Student: What chemical problem does this site on the abasic site processing protein from Actinomycetota pose?

Tutor: It is mostly loops, where aromatic rings and prolines lie among charged side chains and exposed backbone. A binder has to cover the greasy patches while satisfying the polar groups beside them. The structures and the effect of every substitution are inferred by computation, not measured.

Student: The target sequence is MCGRFAATASIDEIATEFALVGVPERELNQSWNVAPTSDIYVIVEQRLEIMKWGLIPTWAKSGFTGANTINARSESVHEKPSFKSAFRARRCLIPATGYFEWATELGEYPSKQPFFIQRNDKKQLAMAGIYENGTAAIITKEAEGFLASIHHRMPLFLPKEDWQRWLDPKINDEVSARDLIRQGLTPESAELKAYPVSNQVNFTQNNDPSLLTKISLGEAQTLL

The starting design, a 63-residue minibinder with two helices, is DEIEEDLELLRQMREELEEMYEEIKERADEGGDEELLRFMMRSFVFYYMAFLEHVEEFIEKMQ

The predicted pose of the binder on its target:
């Protein structure tokens, strides 16, 4: 599950990189430790919006926090009651400096070791997402490549040439929407790298650039 | 037809609840992000209550 990321880019940086024509009236505080239920930037069509991370379905009662709906599995997003309506017609991209994942079954790694994953060129990640009434979820897939040795899930990264179709609200039937996610980028094609970071990221109140500093695990690096 | 659609929705919600439970259990066993786990547990309770409301609505239709 992808439950933490860094969002350190300004509105202007995001708008430039994604060629956006609209931006929100307010700017979010820079964060190296974005957690569920936080406000996040979301790309809808050709504009940048602010939404809450954790999709709240239209049928949900008051008090629903969205913490279990921060991710939607690409394998089932088209049929799940929480996601299927948004998936058909309300798709988005979620920009991130990079994301965090806790290693779960890596032999010599300390249990629960957080890793930071970002592009080699340090440009923004574009995570596929869905939204409903100002709330959003990140689409995930089965991890592959080197990310599978960290955790069994990863964000869905679509090829850049597919972004316009992905964001097109006129594509709003189930069959056409499902076709949009038949192929995702591998970690290698998305030019990703991963490195271990301090467990200080575990505490959501911590928010400073040192959370992205690579640490040494000594001899525990044999599987990566 | 309406009965079958209602039953299919209830089945899908039950399956989603089971997946949420398994994810909560996995996160609890792994540790690491305790605040996320607490939020996931609260959200599960609210989804469960929404499911029960749909069950009650279905029972009322059958009367």
């Amino acid at each position: 599950m992808c439950g933490r990321f860094a969002a350190t880019a300004s509105i202007d940086e995001i708008a430039t990189e994604f060629a956006l024509v609209g931006v929100p009236e307010r700017e979010l505080n820079q964060s190296w430790n974005v957690a569920p239920t936080s406000d996040i930037y979301v790309i809808v069509e050709q504009r940048l919006e602010i939404m809450k991370w954790g999709l709240i379905p239209t049928w949900a009662k008051s008090g629903f926090t969205g913490a279990n709906t921060i991710n939607a599995r690409s394998e089932s997003v088209h049929e799940k009651p929480s996601f299927k309506s948004a998936f058909r017609a309300r798709r988005c991209l979620i920009p991130a400096t990079g994301y965090f994942e806790w290693a779960t079954e890596l032999g010599e790694y300390p249990s629960k070791q957080p890793f930071f994953i970002q592009r080699n060129d340090k440009k923004q990640l574009a995570m596929a997402g869905i939204y409903e009434n100002g709330t959003a979820a990140i689409i995930t897939k089965e991890a592959e490549g080197f990310l599978a040795s960290i955790h069994h899930r990863m964000p869905l990264f679509l090829p850049k040439e597919d972004w316009q179709r992905w964001l097109d609200p006129k594509i709003n039937d189930e069959v056409s929407a499902r076709d949009l996610i038949r192929q995702g980028l591998t970690p290698e094609s998305a030019e990703l790298k991963a490195y271990p970071v301090s467990n200080q990221v575990n505490f959501t109140q911590n928010n400073d650039p040192s959370l992205l500093t690579k640490i040494s695990l000594g001899e525990a690096q044999t599987l990566l | 037809d309406e009965i079958e659609e209602d039953l299919e929705l209830l089945r899908q919600m039950r399956e989603e609840l089971e997946e949420m439970y398994e994810e909560i259990k996995e996160r609890a066993d792994e540790g690491g992000d305790e605040e996320l786990l607490r939020f996931m547990m609260r959200s599960f309770v609210f989804y469960y209550m929404a499911f029960l409301e749909h069950v009650e609505e279905f029972i009322e239709k059958m009367q």

Each candidate alters the best binder so far, the baseline. The first has E26K in helix 1 and F44K in helix 2. E26 grazes target H151 and H152, and F44 grazes target N68. What is the expected outcome?

Tutor: Binding is likely impaired, and no reliable pose emerges. Such faint contacts explain little, though F44 may support the binder's own fold.

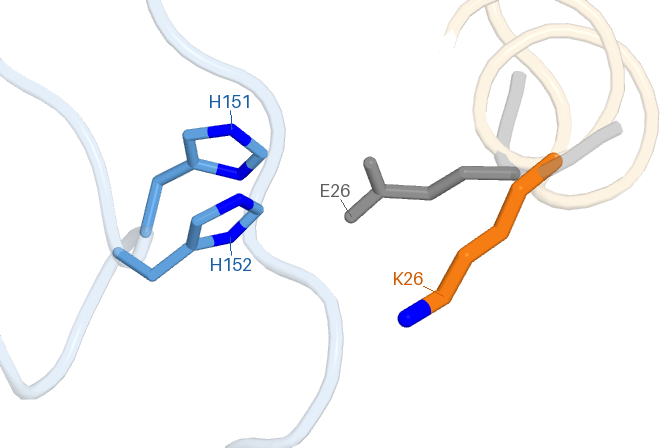
E26K near target H151 and H152, overlaid on the earlier pose, with the old side chain gray, the new one orange and target residues blue. Each close-up shows one of several predicted models, with close polar atoms joined by dashes; only those that persist from model to model count as bonds in the text.

Student: D33, in the loop between the helices, forms a salt bridge with target R4. Is predicted binding better after D33N?

Tutor: Better, yes, so D33N enters the baseline. N33 only brushes target R4 and T204, while binder E15 gains a salt bridge with target K80. The loop's bridge appears dispensable, though the contacts don't fully explain the gain.

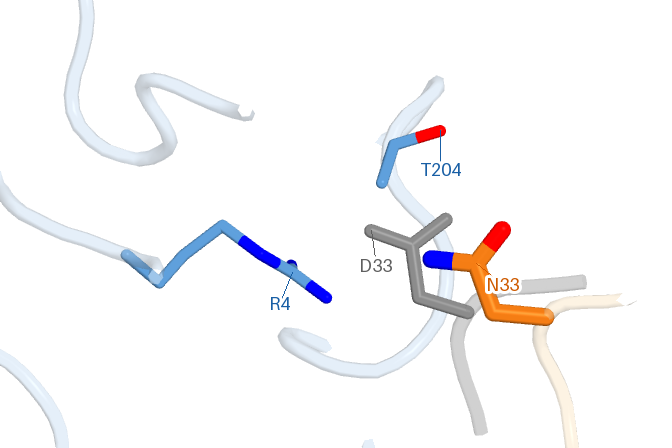
D33N near target R4 and T204, with the old binder overlaid on the new pose.

Student: R27 in helix 1 rests against target M1, and F44 skims target N68. How should R27I with F44N rank?

Tutor: Far below the baseline in predicted binding, with no trustworthy pose. Isoleucine lacks arginine's reach and asparagine lacks phenylalanine's greasy bulk, so either could be responsible.

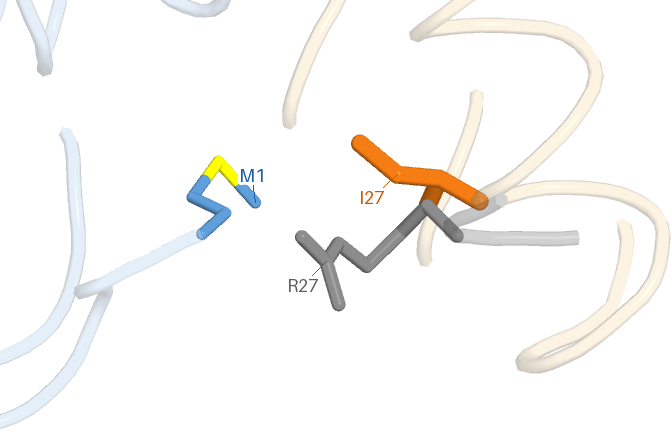
R27I near target M1, overlaid on the earlier pose.

Student: What is expected of E16D with F44I? E16, in helix 1, hydrogen-bonds to both the side chain and backbone of target S82, and F44 still skims target N68.

Tutor: Binding is likely much impaired, and the placement is uncertain. Aspartate may be too short to reach S82. However, all three candidates replacing F44 lose a dependable pose, so that ring may matter too.

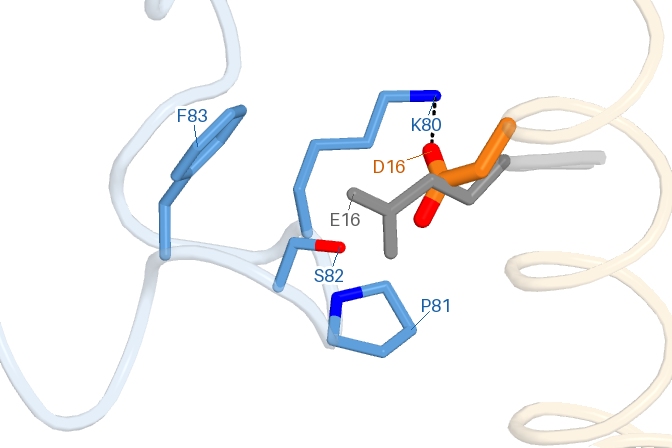
E16D beside target K80, P81, S82 and F83.

Student: Q12 in helix 1 touches target P81 and hydrogen-bonds to target K84. F46 in helix 2 lies along target S62, G63 and F64. Do Q12F and F46S improve predicted binding?

Tutor: No, it's far worse, and the binder has no convincing position. Serine gives up most of a nonpolar surface, while phenylalanine may fit poorly near P81. The pair can't separate these effects.

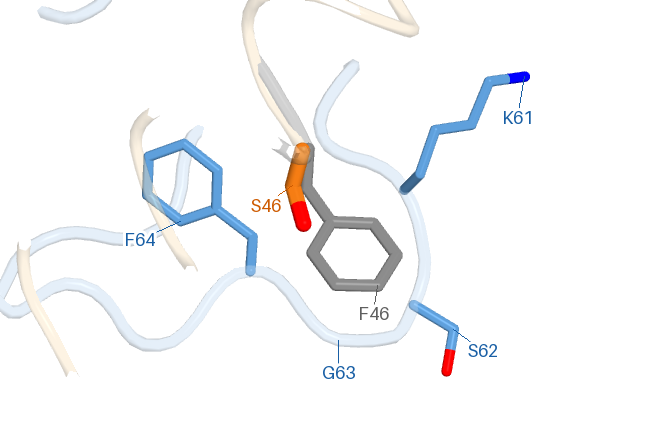
F46S beside target residues K61 to F64, overlaid on the earlier pose.

Student: M13 in helix 1 contacts target P81, and F46 covers that same stretch around target G63. Where does M13T with F46V rank?

Tutor: Level with the baseline in the prediction, so neither is kept. T13 hardly reaches P81, but V46 meets target K61, G63 and F64. A smaller nonpolar group seems adequate at 46.

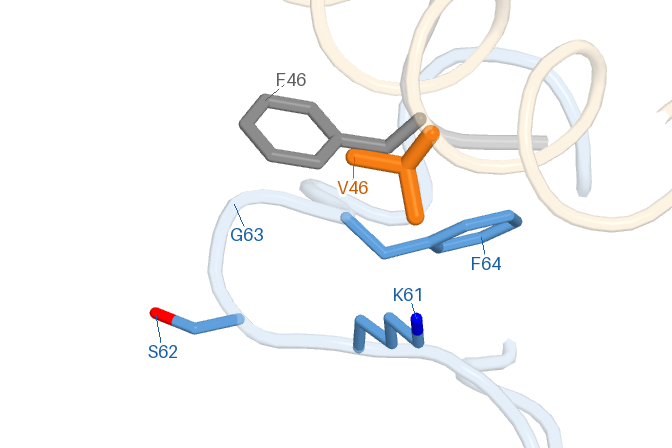
F46V beside target K61, S62, G63 and F64.

Student: E19 in helix 1 forms a salt bridge with target K80. What is the expected effect of E19K?

Tutor: Binding is likely much impaired, with no credible pose. This lone substitution turns an attraction into a probable repulsion, suggesting that K80 needs an acidic partner here.

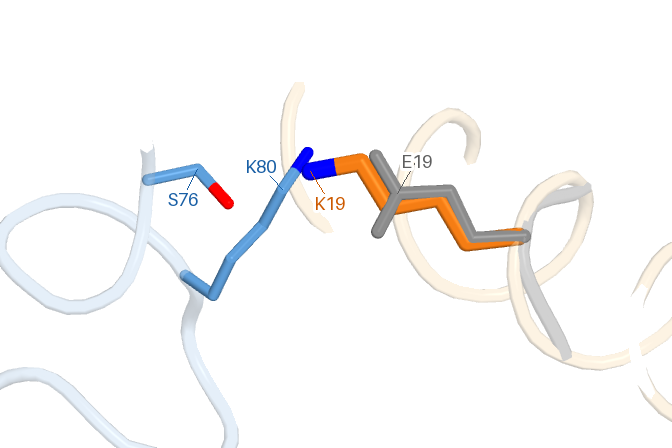
E19K near target S76 and K80, overlaid on the earlier pose.

Student: In helix 2, F39 touches target T65 and makes a backbone hydrogen bond to it, while A50 sits against target W59. Is predicted binding better after F39K and A50S?

Tutor: Better, yes, and both are carried forward. K39 keeps the T65 contacts and adds a hydrogen bond to target T37, while S50 stays against W59. A flexible chain may suit the threonines better than a ring, but serine could also contribute.

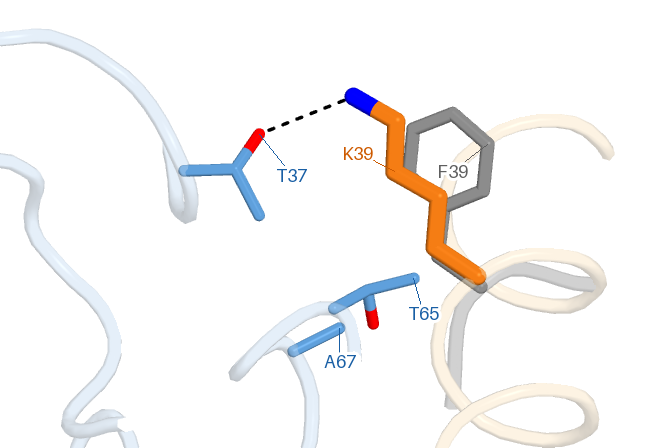
F39K among target T37, T65 and A67.

Student: How should L9Y with I24L rank? Both are in helix 1, where L9 leans on target P81 and I24 grazes target N68.

Tutor: Below the baseline in predicted binding. Y9 still meets P81, and L24 has no lasting target contact. Binder E8 now approaches target E79, and binder S50 leaves target W59. The larger ring may nudge the binder, bringing like charges together.

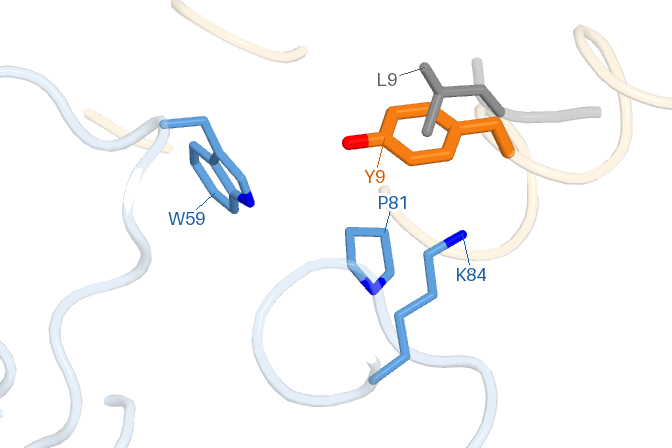
L9Y near target W59, P81 and K84.

Student: Q12 still contacts target P81 and K84, and F46 lies on target K61, G63 and F64. What is expected of Q12L with F46Y?

Tutor: Binding is likely improved, and both join the baseline. L12 keeps P81 but gives up the K84 hydrogen bond, and Y46 keeps the same three neighbors. Leucine plausibly suits proline's nonpolar ring, though the credit can't be divided.

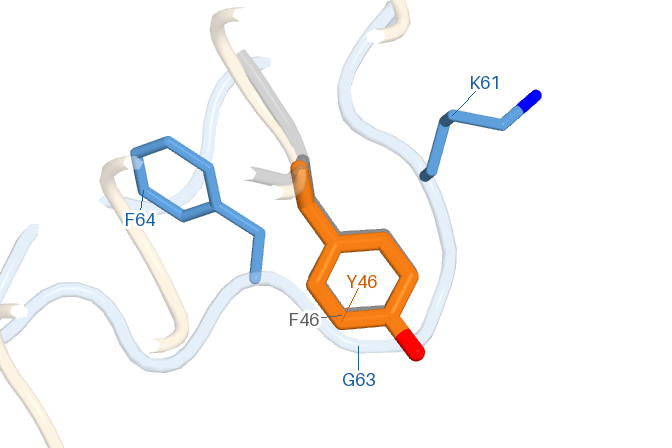
F46Y against target K61, G63 and F64.

Student: K39 touches target T37 and T65 and hydrogen-bonds to both. Is predicted binding better after K39L?

Tutor: Not better; it's about unchanged, so lysine stays. L39 loses T37 but retains T65, and binder E30 gains a salt bridge with target K112. The bond to T37 therefore looks optional.

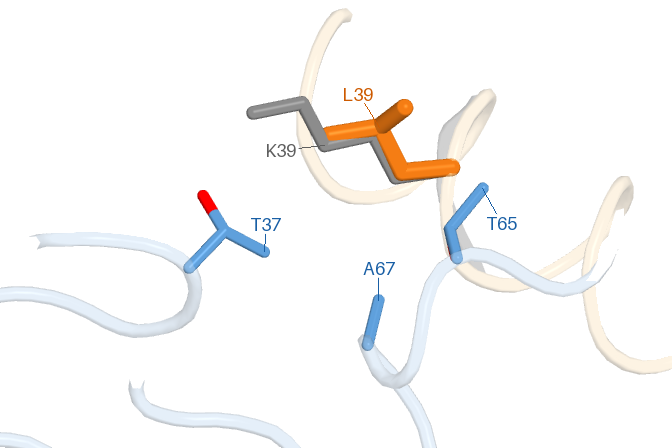
K39L among target T37, T65 and A67.

Student: E19 pairs with target K80, and S50 touches target W59. Where does E19W with S50D rank?

Tutor: Far below the baseline, by prediction. The pose shifts: W19 lies against K80 without a salt bridge, D50 meets target K61, and binder L9 and M13 leave target P81. New bridges to target R73 don't compensate. As with E19K, losing the acid is a plausible cause.

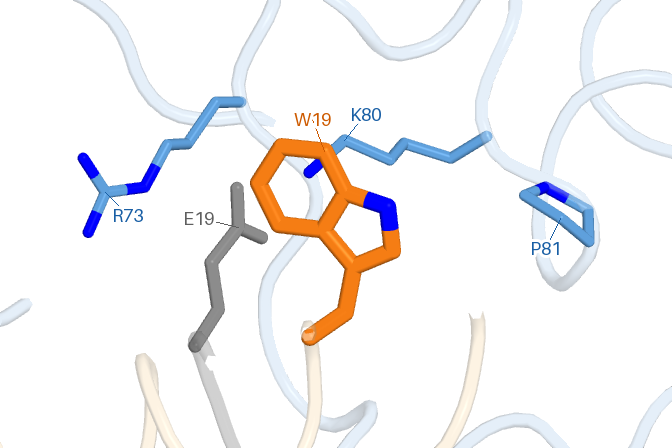
E19W near target R73, K80 and P81.

Student: K39 spans target T37 and T65, and its helix neighbor M40 contacts target A67 and N68. What is the expected outcome of K39M with M40S?

Tutor: Likely comparable, and the baseline stands. M39 touches both threonines without the T37 hydrogen bond, while S40 only skims its neighbors. Position 39 seems to need no charge, and bulk at 40 may be expendable.

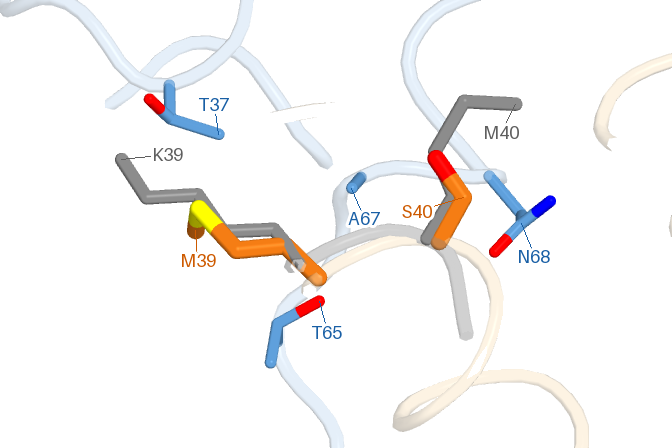
K39M and M40S beside target T37, T65, A67 and N68.

Student: L12 rests on target P81. Is predicted binding better after L12F?

Tutor: No, it's far worse. F12 touches P81 and also target E79, so more contact need not help. A bulky ring beside that carboxylate may fit badly, which could also account for the earlier Q12F and F46S result.

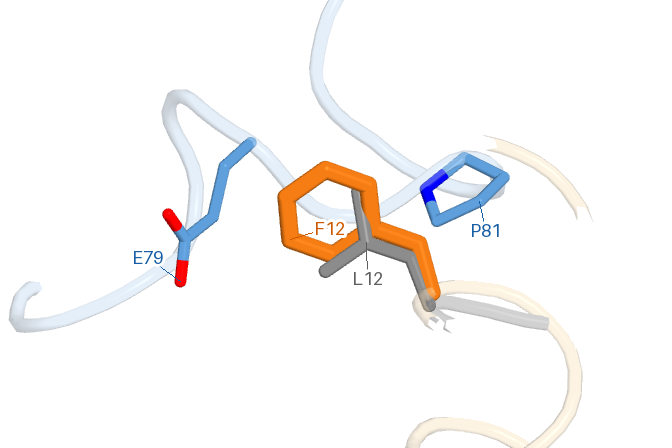
L12F beside target E79 and P81.

Student: M20 in helix 1 contacts target N68. S43 in helix 2 touches target F64 and hydrogen-bonds to target T65 and G66. How should M20F with S43G rank?

Tutor: Above the baseline in predicted binding, and both are adopted. F20 reaches target F64, N68 and T69, while G43 only brushes the loop. Binder F44 gains a backbone hydrogen bond to N68. Glycine may let the loop settle closer as the ring fills space nearby, but neither substitution is tested alone.

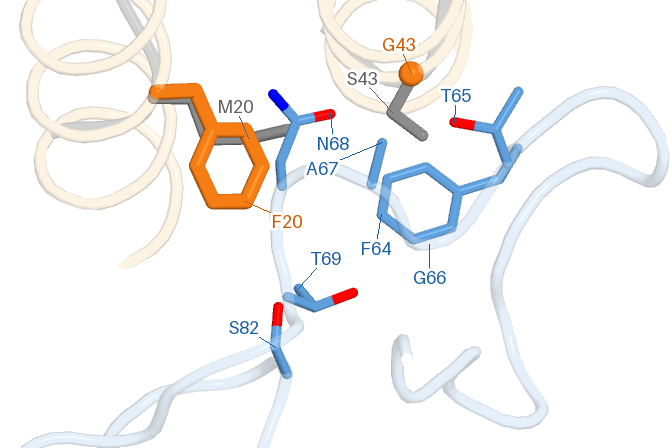
S43G and M20F near target residues F64 to T69 and S82.

Student: What is expected of E8K with E16D? E8 in helix 1 has no persistent target contact, while E16 lies along target K80, P81 and S82 and hydrogen-bonds twice to S82.

Tutor: Binding is likely impaired. K8 forms a salt bridge with target E79 and D16 forms one with K80, but the S82 bonds vanish. Both candidates with E16D fall behind, which suggests that glutamate's length matters, although each carries a second substitution.

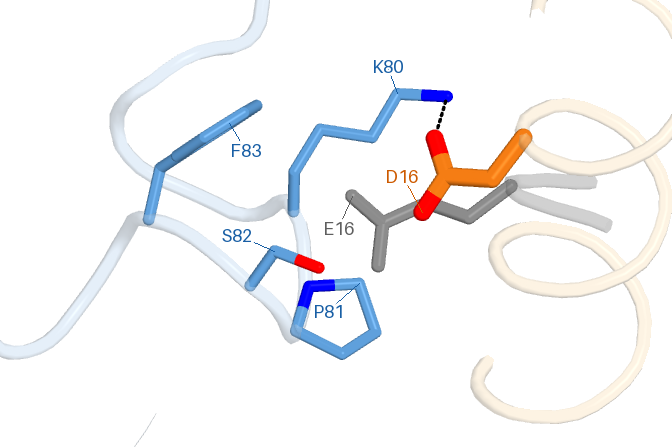
E16D alongside target residues K80 to F83.

Student: E30, near the end of helix 1, grazes target K112, and S50 touches target W59. Is predicted binding better after E30M and S50D?

Tutor: Not better; it's about the same, so neither is kept. M30 meets target W102. D50 keeps W59 and adds a salt bridge and a hydrogen bond to target K61. Aspartate seems tolerable here, pointing to E19W as the likelier problem in their earlier pairing.

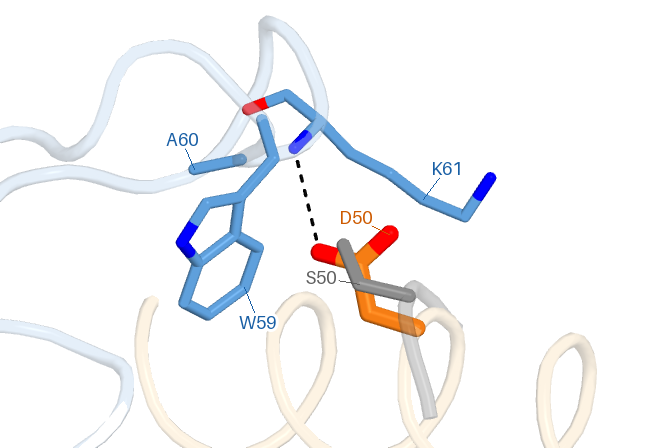
S50D beside target W59, A60 and K61.

Student: Which design is best overall?

Tutor: The one carrying Q12L, M20F, D33N, F39K, S43G, F46Y and A50S. Its predicted binding is far better than the starting design's, and its interface is modelled with confidence.

Its sequence is DEIEEDLELLRLMREELEEFYEEIKERADEGGNEELLRKMMRGFVYYYMSFLEHVEEFIEKMQ

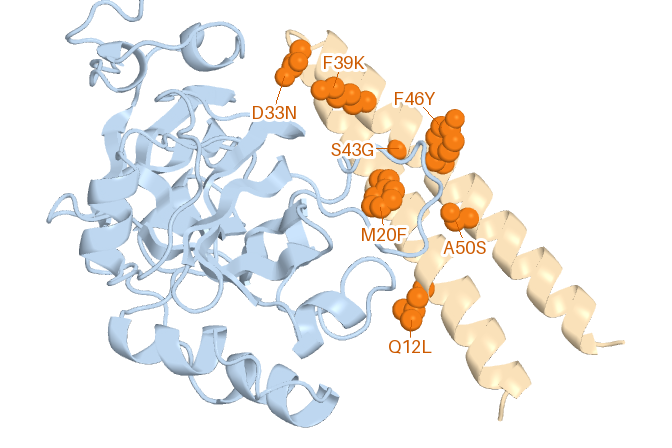
The final complex, with the target pale blue, the binder pale orange and side chains that differ from the start as orange spheres.

Student: What does this target want from a binder?

Tutor: On helix 1, the predictions favor glutamates at 15, 16 and 19 facing target K80 and S82, with aliphatic side chains at 9, 12 and 13 around target P81. They favor phenylalanine at 20 together with glycine at 43, against the target loop from F64 to T69.

On helix 2, they favor Y46 and Y47 over target F64 and its neighbors, a small residue at 50 by target W59, and a flexible chain at 39, charged or not, against target T65. In the binder's loop, asparagine is preferred to aspartate at 33.

They disfavor phenylalanine at 12 and loss of the acid at 19. On evidence from paired substitutions only, they also warn against shortening E16, enlarging L9 or replacing F44. Extra salt bridges do not reliably improve predicted binding.